Student: How does a nanobody hold a surface where tryptophans and small nonpolar residues lie among charged side chains, on helices, strands and loops? It has to cover the greasy parts without stranding a charge away from water. The target here is a YcfA family protein.

Target sequence: MVTRDFSGYDVMKVLVNKGNFERTRVRGDHVRLEWVHPDGSDVETRHVTVPLHDRVRVGTLRQIAENAGAKEFDAFCRWVDRNR

Starting nanobody: EVQLVESGGGVVQPGGSLRLSCAASGFRISYANMYWYRQAAGIERELIAAIESDGDTNYVDSVKGRFTISRDNSENTMYLQMNSLRAEDTGLYYCARDKNFLPFNTPRESDFDSWGQGTLVTVSS

Co-folded model of the target and the binder:
């Protein structure tokens, strides 16, 4: 069974520590993350906003996964779970 | 310009060891999914080992326990330590990178965008 129950802090930390995302801005209870393609920012960049709530709603988690570049939501969740 | 250069191949007796290197330039190896393939004469090349951008490693059964993939991010180089070499390990060894740089996606061979020229390993009895 794939857990989908994560805090925003867990999601943010895994993306930063294991996904090569960087924090670019914090506004209130949201953090903006940026990923730059290793061959250069003009090749591709991705932006993700993560709410720093105790529990991220599943719909928001799906949007985070899509914006981070995940092809499969469940694979993204397994990756977050094993690296939190 | 993205470049991969293999080295460290040679002639070795069965039971011997070799360490292959894959020096990368034009990108940071720590951000990429990297692979070792080998090709024996008359056979399609086969995947033997992988190191993913998050550091996870995978091996095919025929090399598991004998081969170790690793990388040194400060030298931008991937390695393949080959121990207990057998005649059937003879072949041309290639490193390759996957254009997917996200550890939560499953790579496919069609996603490989860079290959080295290969380094020859000969295990002769």
């Amino acid at each position: 069974m794939v857990t989908r129950d994560f805090s925003g802090y867990d999601v943010m930390k895994v993306l930063v520590n294991k996904g090569n995302f960087e924090r670019t801005r914090v506004r209130g209870d949201h953090v903006r993350l940026e990923w730059v393609h290793p061959d250069g920012s003009d090749v591709e960049t991705r932006h993700v906003t993560v709410p720093l709530h105790d529990r991220v709603r599943v719909g928001t988690l799906r949007q985070i996964a899509e914006n981070a570049g995940a092809k499969e939501f469940d694979a993204f969740c397994r990756w977050v779970d094993r690296n939190r | 310009e993205v470049q991969l250069v293999e080295s460290g191949g040679g002639v070795v007796q069965p039971g011997g060891s070799l360490r292959l290197s894959c020096a990368a330039s034009g990108f940071r190896i720590s951000y990429a999914n990297m692979y070792w393939y080998r090709q024996a004469a008359g056979i399609e090349r086969e995947l033997i080992a992988a190191i993913e951008s998050d550091g996870d490693t995978n091996y095919v059964d025929s090399v598991k326990g004998r081969f170790t993939i690793s990388r040194d991010n400060s030298e931008n180089t991937m390695y393949l330590q080959m121990n207990s070499l057998r005649a059937e390990d003879t072949g041309l060894y290639y490193c390759a990178r996957d254009k997917n740089f996200l550890p939560f996606n499953t790579p496919r061979e069609s996603d490989f965008d860079s290959w080295g020229q290969g380094t020859l390993v000969t295990v002769s009895s």

Tutor: We can compare variants, each made from the best design so far, the incumbent. All structures and changes in binding here are computed, not measured. Numbering runs sequentially along each chain and follows no antibody scheme.

Student: The first trial changes the binder's phenylalanine 101 to arginine, in CDR3. What happens?

Tutor: The edit is predicted to be deleterious. It trades an aromatic ring for a flexible, positively charged chain, but neither the start nor this variant has a reliable placement on the target, so no particular contact can be blamed.

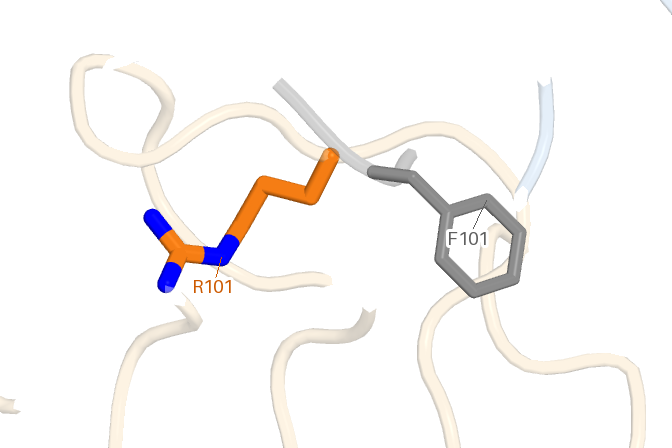
Phenylalanine 101 to arginine, with the old binder laid onto the new pose, the old side chain gray and the new orange; target residues, blue in close-ups, are too distant to appear. In every panel, a dashed line is a polar contact in that particular model; the text counts only contacts that most of the models share.

Student: What about serine 30 to threonine, in CDR1?

Tutor: That is predicted to be neutral, and the start remains the incumbent. Threonine keeps the hydroxyl and adds a methyl group. How the binder sits is still uncertain.

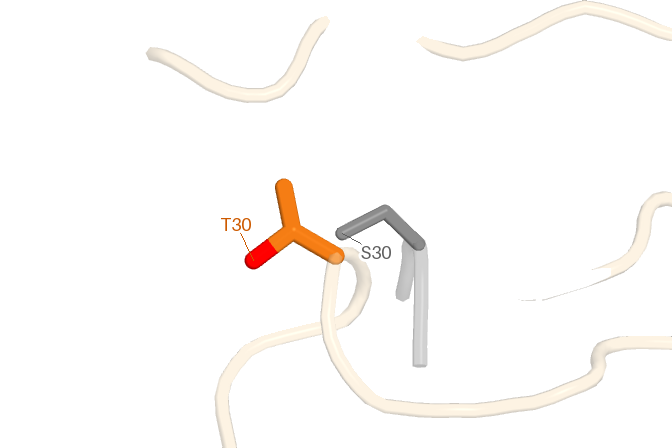
Serine 30 to threonine, with no target residue near enough to draw.

Student: And leucine 102 to isoleucine, in CDR3?

Tutor: Also neutral in the prediction, so leucine stays. The side chain keeps its size and greasiness while its branch moves toward the backbone, and neither version settles into a trustworthy pose.

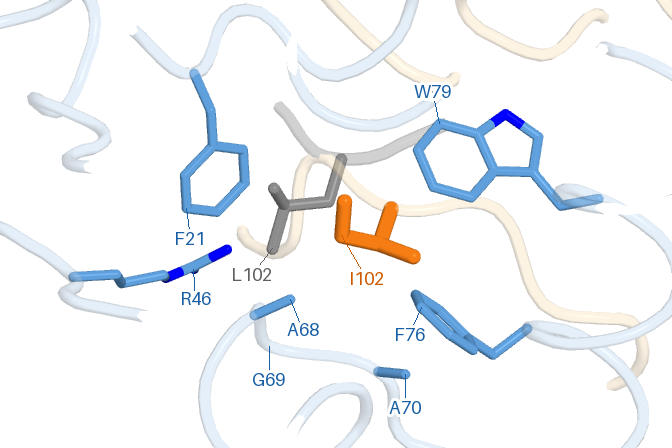
Leucine 102 to isoleucine, with target residues including Phe21, Gly69 and Trp79.

Student: Next door, how does proline 103 to methionine fare?

Tutor: It gives a poorer predicted binder. Proline's ring restricts the backbone, so methionine may loosen CDR3, though there are no dependable contacts to support that inference.

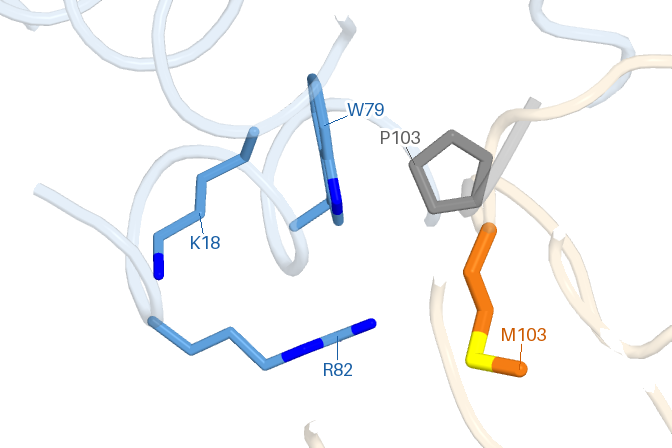
Proline 103 to methionine, near the target's Lys18, Trp79 and Arg82.

Student: Suppose the edit is phenylalanine 101 to glycine.

Tutor: It is predicted to be neutral and is not kept. Since removing the ring costs nothing evident here, the arginine result may reflect what arginine brings more than what it replaces. With the docking unresolved, that reading is tentative.

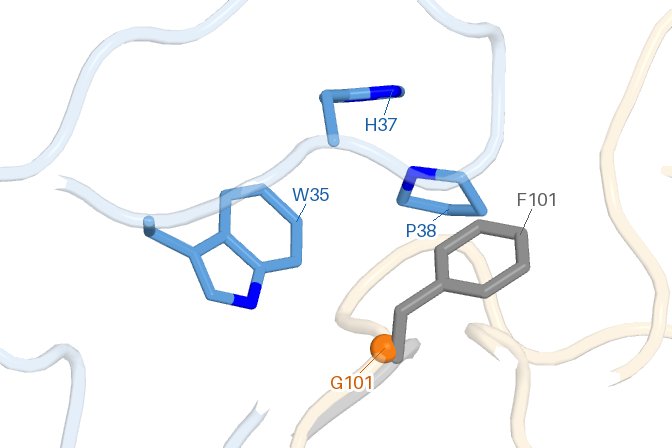
Phenylalanine 101 to glycine, beside the target's Trp35, His37 and Pro38.

Student: The next trial combines aspartate 54 to asparagine in CDR2 with arginine 97 to asparagine and asparagine 105 to tryptophan in CDR3. What is the result?

Tutor: Together they are predicted to be deleterious. They remove a negative and a positive charge and add a bulky ring. The pose remains doubtful, and the edits' separate effects cannot be told apart.

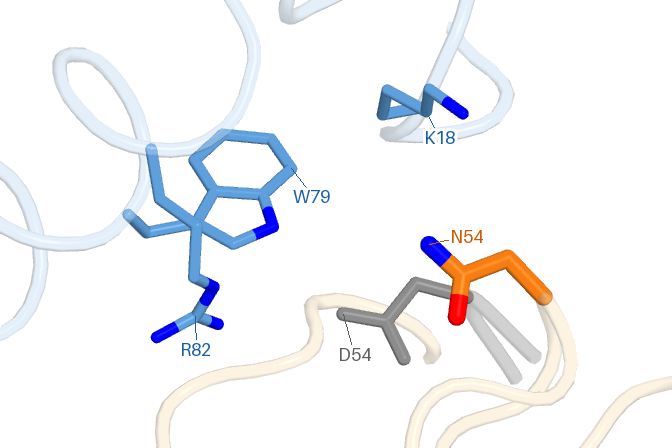
Aspartate 54 to asparagine, with the target's Lys18, Trp79 and Arg82.

Student: What does proline 103 to serine do?

Tutor: This variant is a poorer predicted binder, again without a clear placement. A small polar residue and a long nonpolar one both fall short of proline, which suggests that its backbone constraint is what matters.

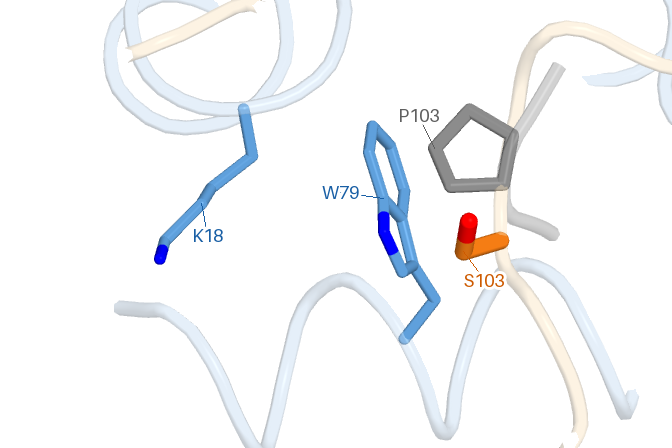
Proline 103 to serine, near the target's Lys18 and Trp79.

Student: And leucine 102 to phenylalanine?

Tutor: Predicted binding is about unchanged, and the start is still the incumbent. Leucine, isoleucine and phenylalanine rank alike, although a binder with no settled pose may be a poor test of side chain fit.

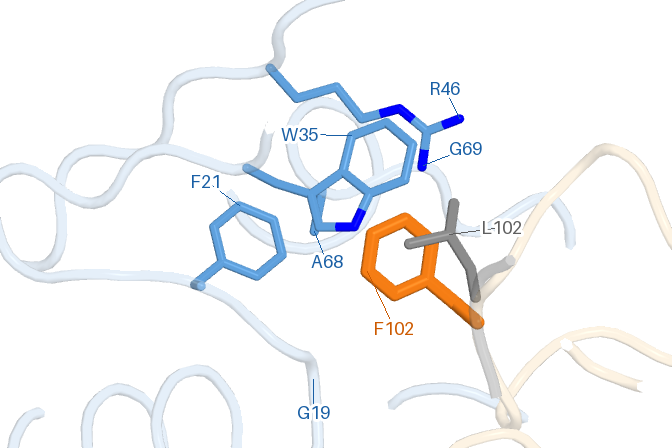
Leucine 102 to phenylalanine, with target residues including Phe21, Trp35 and Arg46.

Student: Further along CDR3, what comes of threonine 106 to proline?

Tutor: The result is a far better predicted binder, which becomes the incumbent. The threonine version cannot be placed with confidence, whereas this one has a defined pose, with Pro106 resting against the target's Glu72 and Ala75. Proline offers a compact nonpolar surface suited to alanine's methyl group and glutamate's carbon stem. It may also hold CDR3 in a shape that lets neighbouring residues meet the target, which would help explain so large an effect.

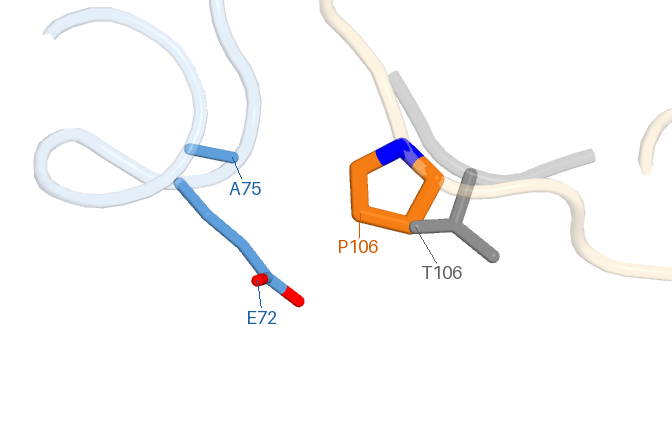
Threonine 106 to proline, with the target's Glu72 and Ala75.

Student: With Pro106 in place, how about phenylalanine 112 to valine, also in CDR3?

Tutor: That edit is predicted to be beneficial and is carried forward. Neither residue makes lasting contact with the target, so the contacts do not explain it. The smaller side chain might alter how the loop sits on the nanobody itself.

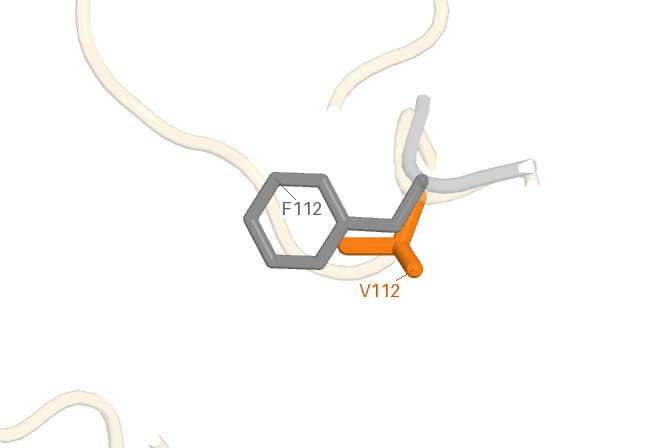
Phenylalanine 112 to valine, with no target residue within drawing range.

Student: Now take tyrosine 31 to aspartate in CDR1, aspartate 56 to serine in CDR2, and phenylalanine 104 to arginine in CDR3.

Tutor: That makes a far poorer predicted binder, and the incumbent stands. Before the edits, the binder's Tyr31 lies against the target's Pro38, and its Asp56 forms a salt bridge with the target's Arg82. Its Phe104 nestles among the target's Ala68, Gly69, Ala70, Phe76 and Trp79. Afterwards, no reliable pose remains. Putting arginine's charge into that nonpolar patch is plausibly costly, but the loss of the salt bridge or the tyrosine ring could matter too.

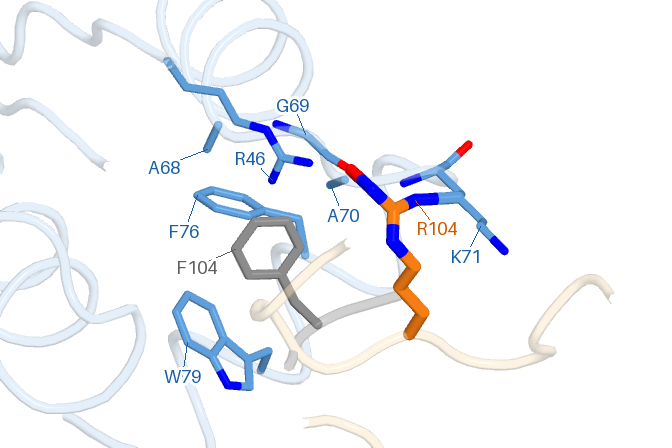
Phenylalanine 104 to arginine, with target residues including Ala68, Gly69, Ala70, Phe76 and Trp79.

Student: What about tyrosine 31 to histidine, phenylalanine 101 to tyrosine and leucine 102 to glutamine together?

Tutor: The set is predicted to be beneficial, and all three enter the incumbent. His31 keeps a ring against the target's Pro38, and Tyr101 covers the target's Trp35, His37 and Pro38 as phenylalanine does. The chemistry changes most at 102. Leucine touches the target's Phe21, Trp35 and Gly69, while glutamine stays against Trp35 and hydrogen bonds to the backbone of Ala68.

Elsewhere, the binder's Asn100 gains contact with the target's Lys71. Its Arg97 loses a salt bridge to the target's Asp39, and its Pro103 and Asn105 leave the target's Gly19 and Ala70, respectively. This trial alone cannot credit any one edit.

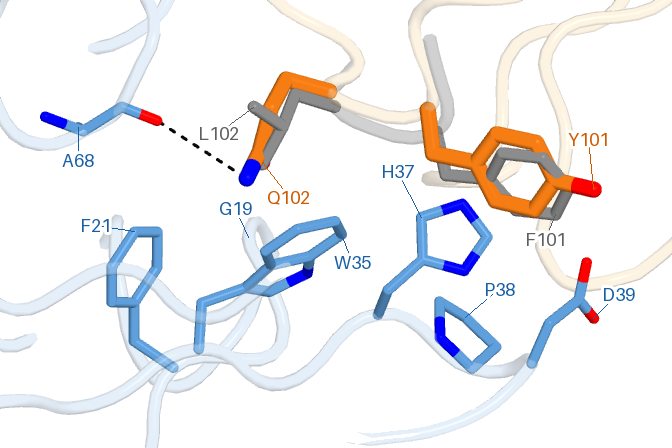
Leucine 102 to glutamine and phenylalanine 101 to tyrosine, with target residues including Trp35, His37, Pro38 and Ala68.

Student: Next come alanine 32 to serine in CDR1, glutamine 102 to phenylalanine and proline 106 to valine. How do they fare?

Tutor: They are predicted to be strongly deleterious, and none is kept. Position 32 has no persistent target contact either way. Phe102 reaches the target's Phe21, Trp35 and Arg46 but cannot make glutamine's hydrogen bond. Val106 loses proline's hold on the target's Glu72 and Ala75, and the binder's Asn100 parts from the target's Lys71. The earlier result at 106 makes the loss of proline a reasonable suspect, though it is not isolated here.

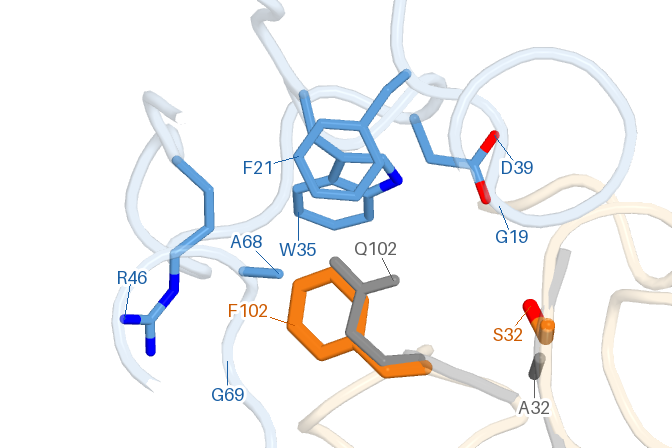
Glutamine 102 to phenylalanine and alanine 32 to serine, with target residues including Phe21, Trp35, Arg46 and Ala68.

Student: And asparagine 100 to arginine, tyrosine 101 to threonine and asparagine 105 to aspartate, all in CDR3?

Tutor: This is a much poorer predicted binder, so the incumbent is unchanged. Asn100 leans on the target's Lys71, which the similarly charged Arg100 only grazes. Thr101 keeps tyrosine's partners and adds a hydrogen bond to the target's Arg46. Asn105 lies against the target's Lys71 and hydrogen bonds to the backbone of Gly69 and Lys71, whereas Asp105 loses those contacts and puts a negative charge near the target's Glu72. Aspartate's side chain lacks the amide's hydrogen bond donor, so it may fit badly, but the blame cannot be divided.

The changes also spread. The binder's Asp56 loses its salt bridge, and its Gln102 and Pro106 come away from the target's Trp35 and Glu72, respectively. New contacts from its Phe27 to the target's Pro38 and Asp39, and from its His31 to the target's Asn20, evidently do not compensate.

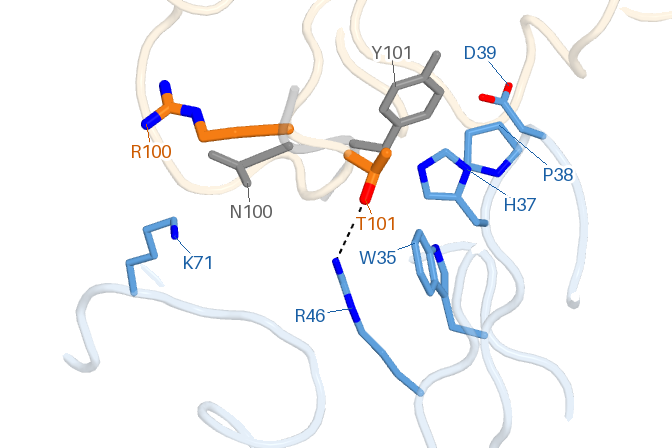
Tyrosine 101 to threonine and asparagine 100 to arginine, with target residues including Trp35, Pro38, Arg46 and Lys71.

Student: What happens with glutamine 102 to leucine alone?

Tutor: The reversal is predicted to be deleterious, so glutamine stays. Leucine touches the target's Trp35 and Gly69 but gives up the hydrogen bond to Ala68. The binder's Asn105 and Arg108 gain contact with the target's Ala70 and Lys71, respectively, while its Asn100 loses Lys71. This isolates a contribution from glutamine, probably because it can both lie along tryptophan and bond to a backbone group. None of the nonpolar residues tried here can do both.

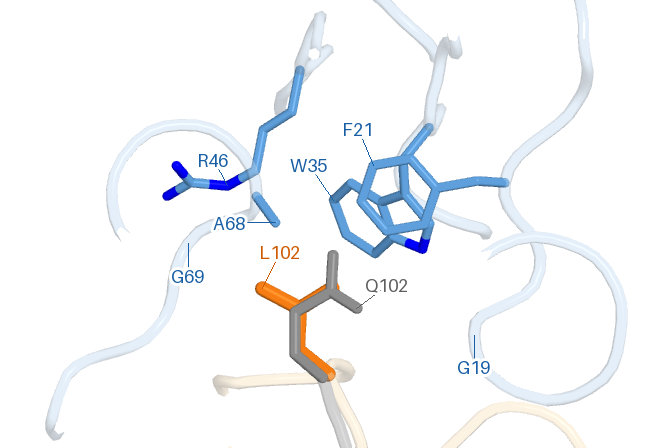
Glutamine 102 to leucine, with target residues including Trp35, Ala68 and Gly69.

Student: How about glutamate 52 to lysine, in CDR2?

Tutor: It yields a better predicted binder and a new incumbent. Neither side chain touches the target consistently, and the binder's Asp54 and Asn100 lose contact with the target's Lys18 and Lys71, respectively. The contacts thus leave the gain unexplained. Reversing the charge might act at longer range or shift the binder's own loops.

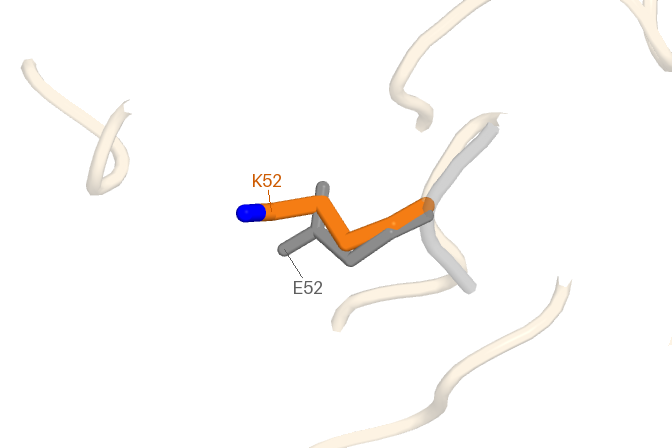
Glutamate 52 to lysine, with no target residue close enough to show.

Student: Which design ranks best overall?

Tutor: That incumbent, a far better predicted binder than the start, with a confidently modelled interface. It carries tyrosine 31 to histidine, glutamate 52 to lysine, phenylalanine 101 to tyrosine, leucine 102 to glutamine, threonine 106 to proline and phenylalanine 112 to valine.

Final sequence: EVQLVESGGGVVQPGGSLRLSCAASGFRISHANMYWYRQAAGIERELIAAIKSDGDTNYVDSVKGRFTISRDNSENTMYLQMNSLRAEDTGLYYCARDKNYQPFNPPRESDVDSWGQGTLVTVSS

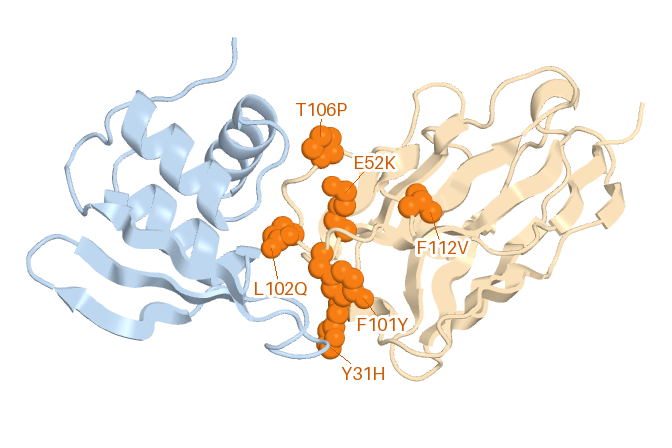
The whole final complex, with the target pale blue, the binder pale orange and side chains that differ from the start as orange spheres.

Student: So what does this target want from a binder?

Tutor: The predictions favor an interface carried mainly by CDR3. Single edits support proline at 106 against the target's Glu72 and Ala75, proline at 103, which ends up against its Trp79, and glutamine at 102 beside its Trp35. Glutamine's hydrogen bond is not evident in the final model, so that explanation stays tentative. Valine at 112 and lysine at 52 are also favored, without steady contact.

Other preferences rest on modelled contacts and grouped edits. They point to phenylalanine at 104 in the nonpolar patch by the target's Phe76 and Trp79, a neutral amide at 105 for its Gly69 and Lys71 backbone, and rings at 31 and 101 around its Pro38. Around these, the binder's Asp54 hydrogen bonds to the target's Trp79, while its Asp56 and Arg108 pair with the target's Arg82 and Glu72, respectively.

The predictions argue against replacing either proline or making 102 purely nonpolar. Less certainly, they disfavor a charge at 104, an acid at 105 and removal of the acid at 56.